# Designing a minibinder against a putative nucleotide hydrolase

Our target was a bacterial protein, putative 2'-deoxynucleoside 5'-phosphate N-hydrolase 1.

Target sequence: MKIYFSGAIRGGREDAELYAEIITHLQQYGDVLTEHIGQMDLQEKMITDKEIHDQDLNWLIESDIIIAEVTVPSLGVGYELGRGVEMKKPTFCFHRSEKTSAMVSGCPDIKTFKYNSLLDLKVFLDEIFQKL

Starting minibinder sequence: GLRAQLADFRRLLEGYRARGLFTPDEADAIFDDAVRELGFDSADDVPEDDPAAEDRLRAASRRLDEEAARARQRLRQQ

Backbone model:
């Protein structure tokens, strides 16, 4: 199973550790195509915007399932979710904030969950993958 | 809170045990070690909230996933 994980890179480094822990937990269920998002010691790469887009889109096309953390607002995450839903990818979004964008929570093709801790989120993930 | 998170940790651990990754004795030891790492003698002593213990429980959860990964490798080699 190929998993596309989506999270807010522009939200700073505060969630990078969170994303790394989510990705580690997901690896028991499949190959996480976007594992670099959780890396805490990322170095800037000298690649073009087109190269970034095309790489991420190719991973999205290859994926069987989309898992997103949507607490920090991100145009990139929103774009990836829109493309993935159109491709009919099973899509699950998680937030720890009280609310998230209506474009996410109101989308009938996205299953959206509020979680209270990383452990709570991991329990949600186990339940999702158990039913697949 | 800390108690809710400890209950979630127990659920994650029980899931691994039910899938055959840990024996009941191994799961009990892992849980007991996690409680001691939080700074308590038993789960009954765990307070509702303790931010420092929550950080330690998050670290224990990370180690649990690593232990489960190693257990999966052993089973695939059998």
């Amino acid at each position: 199973m190929k998993i596309y994980f989506s999270g807010a890179i522009r939200g700073g480094r505060e969630d990078a550790e969170l994303y790394a822990e989510i990705i580690t937990h997901l690896q028991q269920y499949g190959d996480v195509l976007t594992e670099h998002i959780g890396q805490m010691d990322l170095q800037e790469k000298m690649i073009t915007d087109k190269e970034i887009h095309d790489q991420d889109l190719n991973w999205l096309i290859e994926s069987d399932i989309i898992i997103a953390e949507v607490t920090v607002p991100s145009l990139g995450v929103g774009y990836e979710l829109g493309r993935g839903v159109e491709m009919k990818k099973p899509t699950f979004c998680f937030h720890r904030s009280e609310k998230t964008s209506a474009m996410v929570s109101g989308c009938p093709d996205i299953k959206t969950f509020k979680y209270n801790s990383l452990l709570d989120l991991k329990v949600f993930l186990d339940e999702i993958f158990q039913k697949l | 809170g800390l108690r809710a998170q400890l209950a979630d940790f127990r659920r994650l651990l029980e899931g691994y045990r039910a899938r055959g990754l840990f024996t009941p004795d191994e799961a009990d030891a892992i849980f007991d070690d996690a409680v001691r790492e939080l700074g308590f003698d038993s789960a009954d002593d765990v307070p509702e909230d303790d931010p420092a213990a929550e950080d330690r429980l998050r670290a224990a959860s990370r180690r649990l996933d690593e232990e489960a990964a190693r257990a999966r490798q052993r089973l695939r080699q059998q």

All structures and binding effects here are model predictions, and experiments might show something different.

## Helix 1 and the target around V123

Round 1 made two replacements, R11E and L12F, and with them the binder was predicted to bind far less avidly than the starting design, our incumbent. On the binder's first helix, R11 had formed a salt bridge with the target's E127 and rested against V123, while L12 lay against the target's K122 and V123. The variant could not be placed reliably. Facing E127 with another acid was a plausible cause, as was crowding by the phenyl ring.

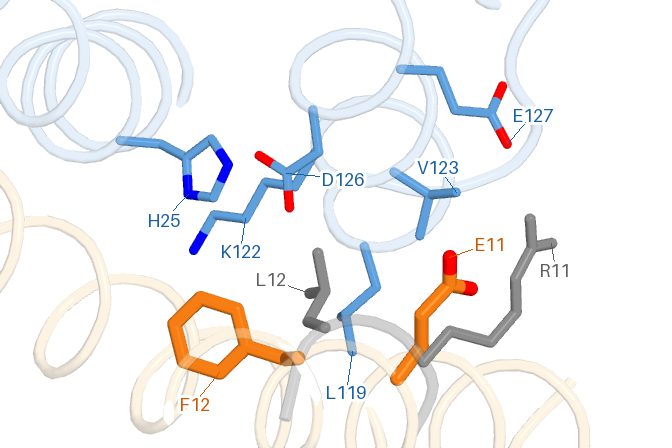
R11E and L12F laid onto the earlier pose near target K122, V123 and E127, with old side chains gray, new ones orange and target residues blue. The close-ups each come from a single predicted structure, whose polar contacts are dashed; some don't hold up in repeat predictions, and the text doesn't count them.

In round 2, the L12E and D65L mutant was expected to bind far less avidly than the incumbent. Glutamate put a charge where leucine had made a greasy contact. On helix 3, the binder's D65 had hydrogen-bonded to the target's H25 and paired with K122, neither of which a leucine side chain can do. No dependable binding mode emerged, and either mismatch might have been responsible.

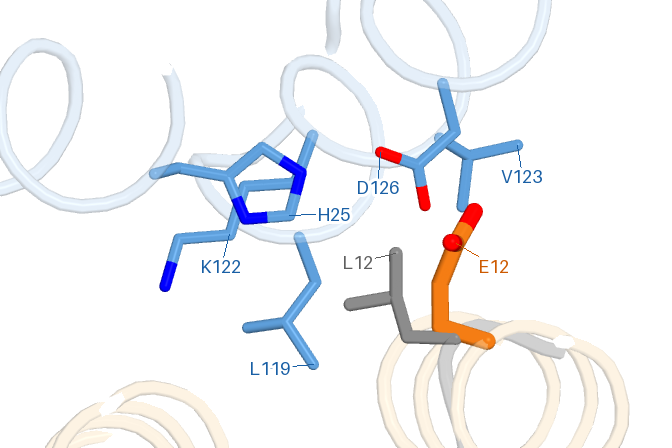
L12E superimposed on the earlier pose, beside target H25, K122 and V123.

Round 3's variant, F9H with R11L, was predicted to leave the binder much less able to bind. The binder's F9 had leaned on the target's L119, and histidine offered a smaller, more polar ring. Leucine at 11 stayed capable of nonpolar contact but had no charge for the target's E127. With the variant's position on the target uncertain, we could not separate these effects.

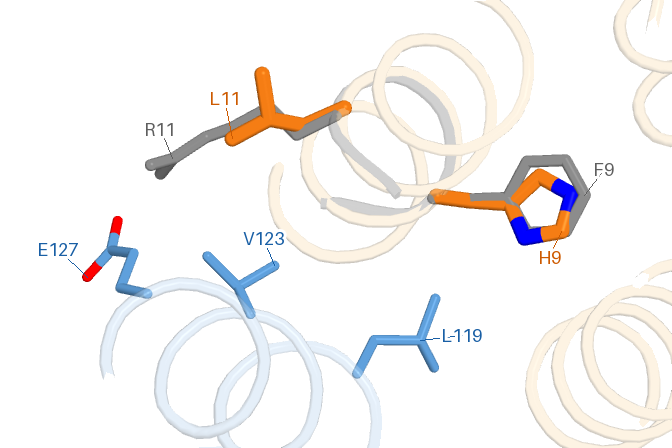
F9H and R11L laid onto the earlier pose, with target L119, V123 and E127.

## Helix 3 and the target's E21-to-Q28 stretch

Round 4 brought R62N and D65H, which, as modelled, left the binder holding on far less tightly. The binder's R62 had lain against the target's E21 and formed a salt bridge with it. Asparagine is short and neutral, and histidine at 65 lacks the negative charge that had matched the target's K122. Giving up two ion pairs at once may explain why no convincing complex was found.

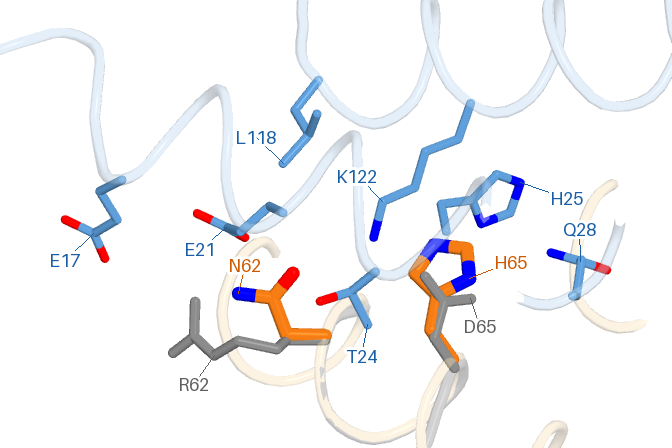
R62N and D65H overlaid on the earlier pose, near target E21, H25 and K122.

Round 5 entered F9P and R19N, and the prediction was a large regression from the incumbent. Both sat in helix 1. Proline removed the ring that had touched the target's L119, and it tends to disrupt helices because it lacks a backbone NH. Asparagine had much less reach than R19, which had hydrogen-bonded to the target's Q28. The variant's placement was unresolved, so these remained suspicions.

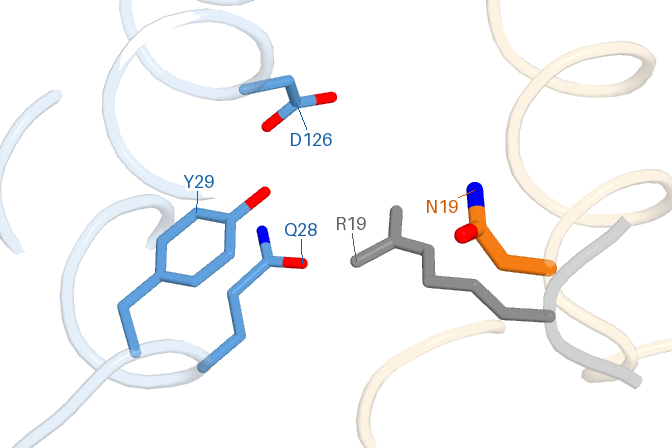
R19N laid onto the earlier pose, beside target Q28, Y29 and D126.

When we put Y16F and R58K into the binder in round 6, predicted affinity fell sharply. The binder's Y16 had touched the target's Q28 and hydrogen-bonded to it, while R58 had paired with the target's E21 and rested on L118. These were conservative replacements: one dropped a hydroxyl and the other kept the positive charge. Yet no reliable pose emerged, and the old contacts did not readily explain why.

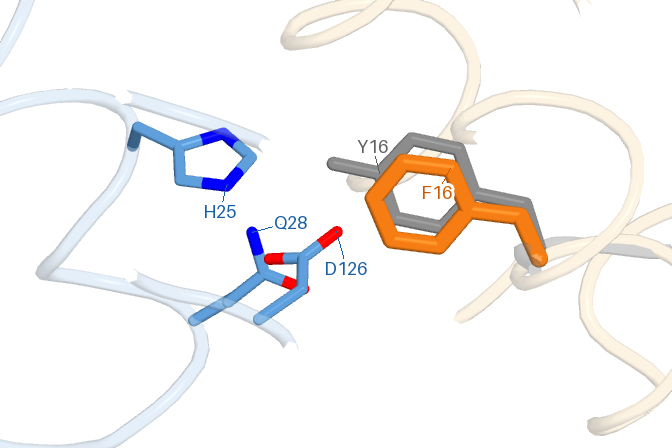
Y16F superimposed on the earlier pose, with target H25, Q28 and D126.

With Y16L and D65T in round 7, the binder was computed to be far less avid. Leucine traded the aromatic ring beside the target's Q28 for a branched aliphatic group. Threonine could still form hydrogen bonds, but it is uncharged and less suited to a helix. The complex could not be modelled with confidence. As in the earlier replacements of D65, losing the acid facing the target's K122 seemed a likely contributor.

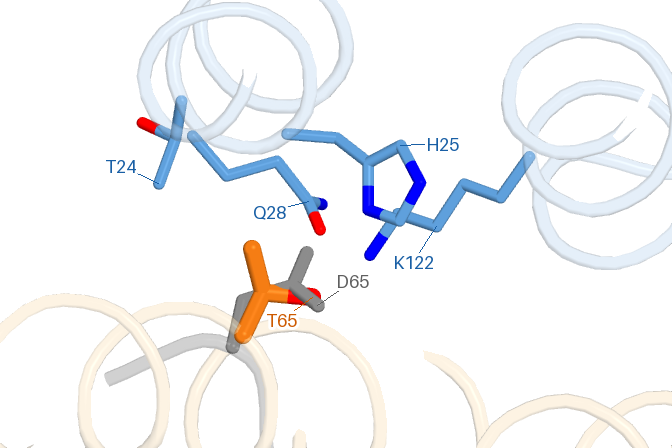
D65T laid onto the earlier pose, among target T24, H25, Q28 and K122.

Round 8's mutant, Y16H with R72Q, was expected to bind much less avidly than the incumbent. The binder's Y16 and R72 had approached the target's Q28 from different helices, each touching it and hydrogen-bonding to it. Both newcomers were polar but shorter, so perhaps they no longer reached. There was no trustworthy pose in which to check.

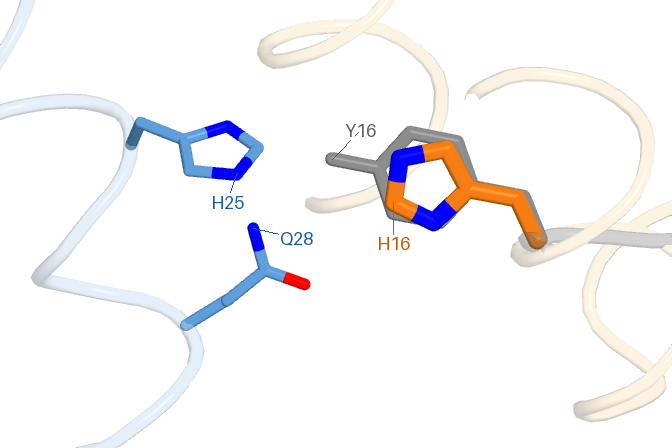
Y16H overlaid on the earlier pose, next to target H25 and Q28.

## The patch around the target's L119 and D120

The D8E and R58H variant of round 9 was predicted to leave the binder far less able to bind. The binder's D8 had touched the target's L119 and V123, uncomfortably close to the like charge of D120. E8 kept L119, lost V123 and hydrogen-bonded to S117 and the backbone of D120, but the repulsion remained. H58 touched the target's L119 in place of arginine's contacts with E21 and L118. The new hydrogen bonds apparently did not make up for the pair's costs.

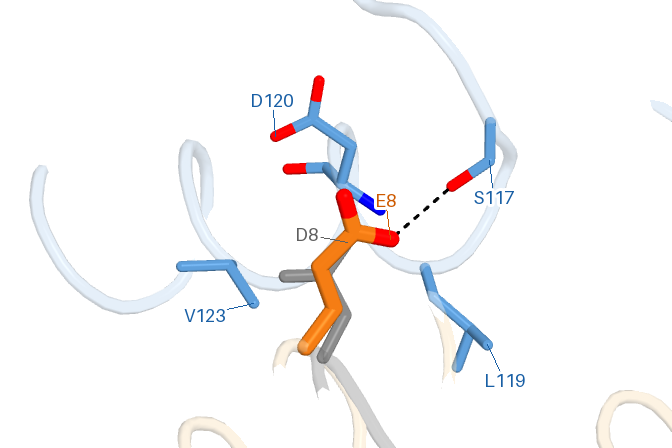
D8E with target S117, L119, D120 and V123.

In round 10, F9R and R11M left the modelled binder attached much less tightly. Where F9 had rested on the target's L119, R9 found no lasting partner. M11 lay against the target's F124 and E127, without the old salt bridge, and the binder sat in a different pose. The original arrangement may have depended on the charge at 11, the hydrophobic ring at 9, or both.

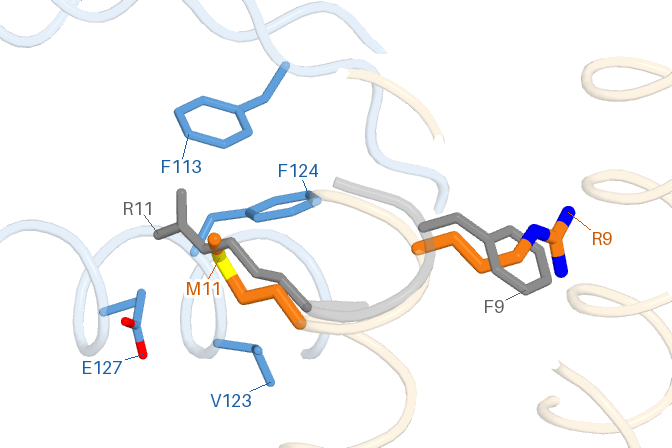
F9R and R11M with the old binder laid onto the new pose, near target F113, V123, F124 and E127.

Round 11 entered D8Q and Y16F, and the prediction was an improvement on the incumbent. Q8 kept the contacts with the target's L119 and V123, and it hydrogen-bonded to D120, where aspartate had set one negative charge against another. F16 still touched the target's Q28, without the hydrogen bond. Relieving the repulsion was the natural explanation, though neither replacement was tested alone. Notice that Y16F had also appeared in round 6, so that setback was unlikely to reflect a strict need for the hydroxyl. This variant became the incumbent.

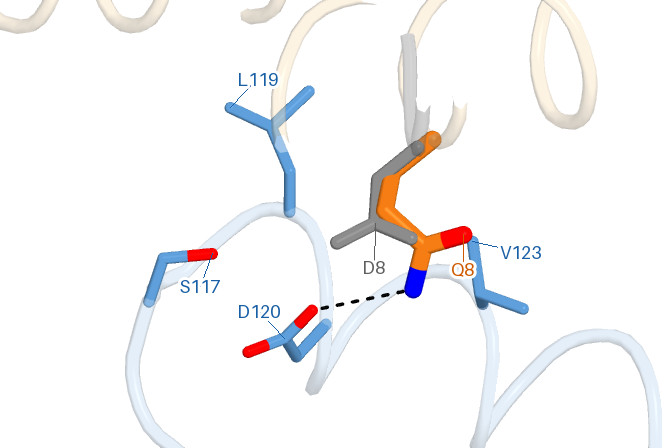
D8Q beside target S117, L119, D120 and V123.

When we put R58M and D65N into the new incumbent in round 12, computed affinity dropped steeply. Methionine gave up the salt bridge between R58 and the target's E21. Asparagine kept nearly the shape of D65 but lost the charge that had paired with the target's K122. No dependable complex was obtained. Every replacement of D65 had now accompanied a large loss, suggesting that the acid itself mattered.

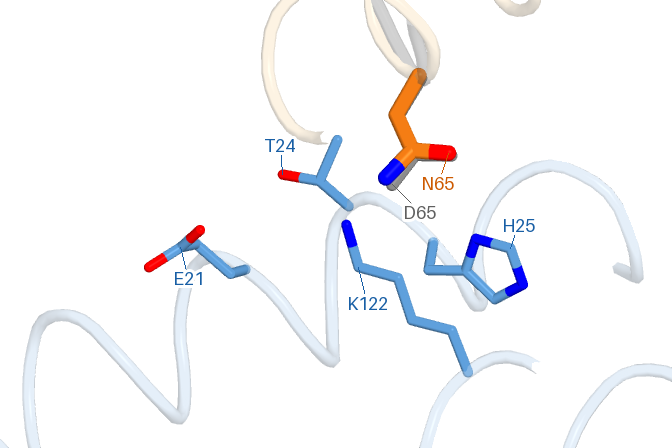
D65N laid onto the earlier pose, with target E21, T24, H25 and K122.

With F16M and R58L in round 13, the binder was predicted to bind more avidly than the incumbent. M16 only grazed the target's Q28. L58 gave up arginine's contacts with the target's E21 and L118 and settled against L119, leucine on leucine. Elsewhere, the binder's R19 gained packing and a hydrogen bond with the target's Y29, Q5 traded packing on S117 for a hydrogen bond, and Q8 and F9 lost touch with L119.

So the salt bridge from position 58 appeared dispensable. H58 had also reached L119, and leucine perhaps suited that nonpolar surface better, but the gain could have come from either replacement or the adjustments around them. Both were carried forward in the new incumbent.

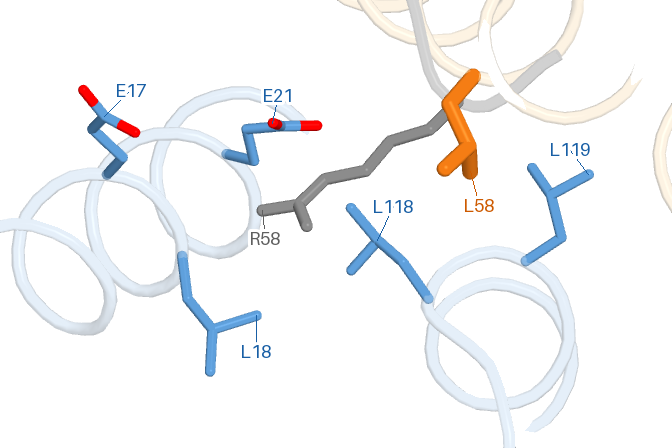
R58L among target E17, L18, E21, L118 and L119.

## The edges of the interface

Round 14's mutant, Q5H with A68K, was expected to bind far less avidly than the incumbent. The binder's Q5 had hydrogen-bonded to the target's S117 and touched L119, a geometry that a rigid imidazole might not reproduce. On helix 3, A68 had sat against the target's Q28, possibly leaving little room for lysine. The variant had no well-defined placement to tell us which mattered.

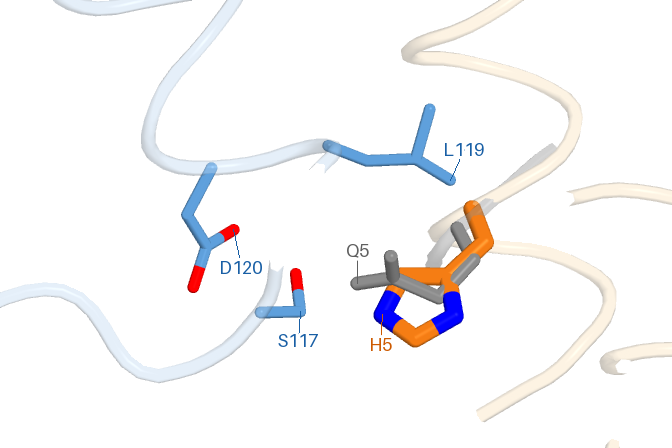
Q5H near target S117, L119 and D120.

The R62A and E66D variant of round 15 was predicted to leave the binder much less able to bind. A62 only brushed the target's E21 and K122, and the salt bridge to E21 was gone. Position 66 hardly met the target's T24 before or after. Farther away, the binder's R11 lost its salt bridge to E127, and A69 its contact with Q27. Removing R62 was the likelier cause, consistent with round 4, although aspartate could also have weakened helix 3.

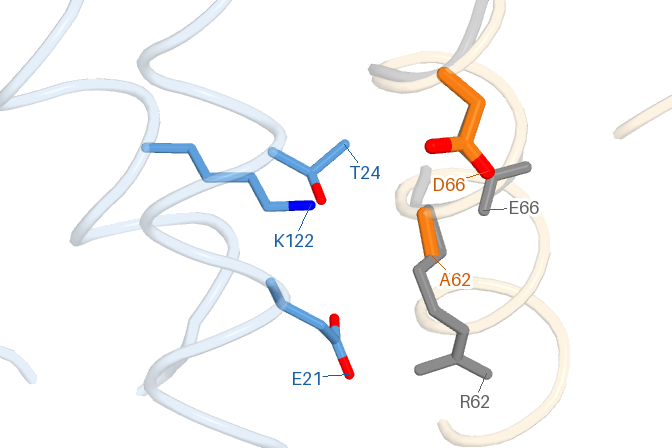
R62A and E66D with target E21, T24 and K122.

In round 16, R19G and L38H were expected to leave the binder gripping far less tightly. The binder's R19 had hydrogen-bonded to the target's Q28 and Y29 and lain against Y29. Glycine could supply none of those side-chain contacts. L38, on helix 2, had no persistent contact with the target, so any effect of histidine there may have come through the binder's fold. No reliable pose emerged, and the incumbent stayed.

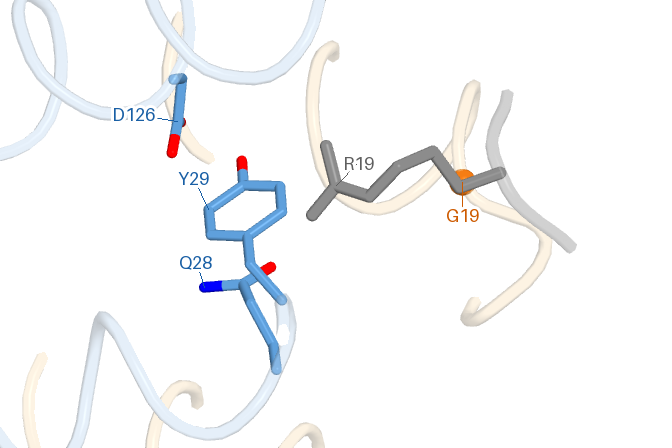
R19G laid onto the earlier pose, beside target Q28, Y29 and D126.

## The interface as a whole

The best design was the one from round 13, carrying D8Q, Y16M and R58L. Its interface was modelled with confidence, and it was predicted to bind far better than the starting design.

Final sequence: GLRAQLAQFRRLLEGMRARGLFTPDEADAIFDDAVRELGFDSADDVPEDDPAAEDRLLAASRRLDEEAARARQRLRQQ

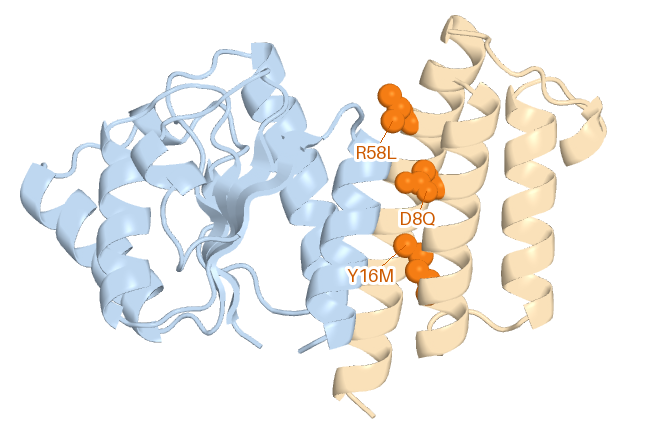
The whole final complex, with the target pale blue, the binder pale orange and side chains that differ from the start as orange spheres.

What did this target want? Bearing in mind that replacements always came in pairs, the predictions favored nonpolar contact framed by matched charges. The binder's L12 covered the target's K122 and V123, while L57 and L58 covered L119. Around them, R11 paired with the target's E127, R62 with E21, and D65 with K122, with D65 also hydrogen-bonding to H25. Farther along helix 3, R72 and R76 paired with the target's D31.

The favored designs also had neutral amides at binder positions 5 and 8 for the target's S117 and D120, a long hydrogen-bond donor at 19 for Q28 and Y29, and a small residue at 68. Position 16 could do without its hydroxyl and even its ring.

The predictions argued against keeping an acid beside the target's D120, removing the charge at binder positions 11, 62 or 65, and shortening R19. They also favored leaving L12 and F9 alone, even though F9 ended without a steady target contact.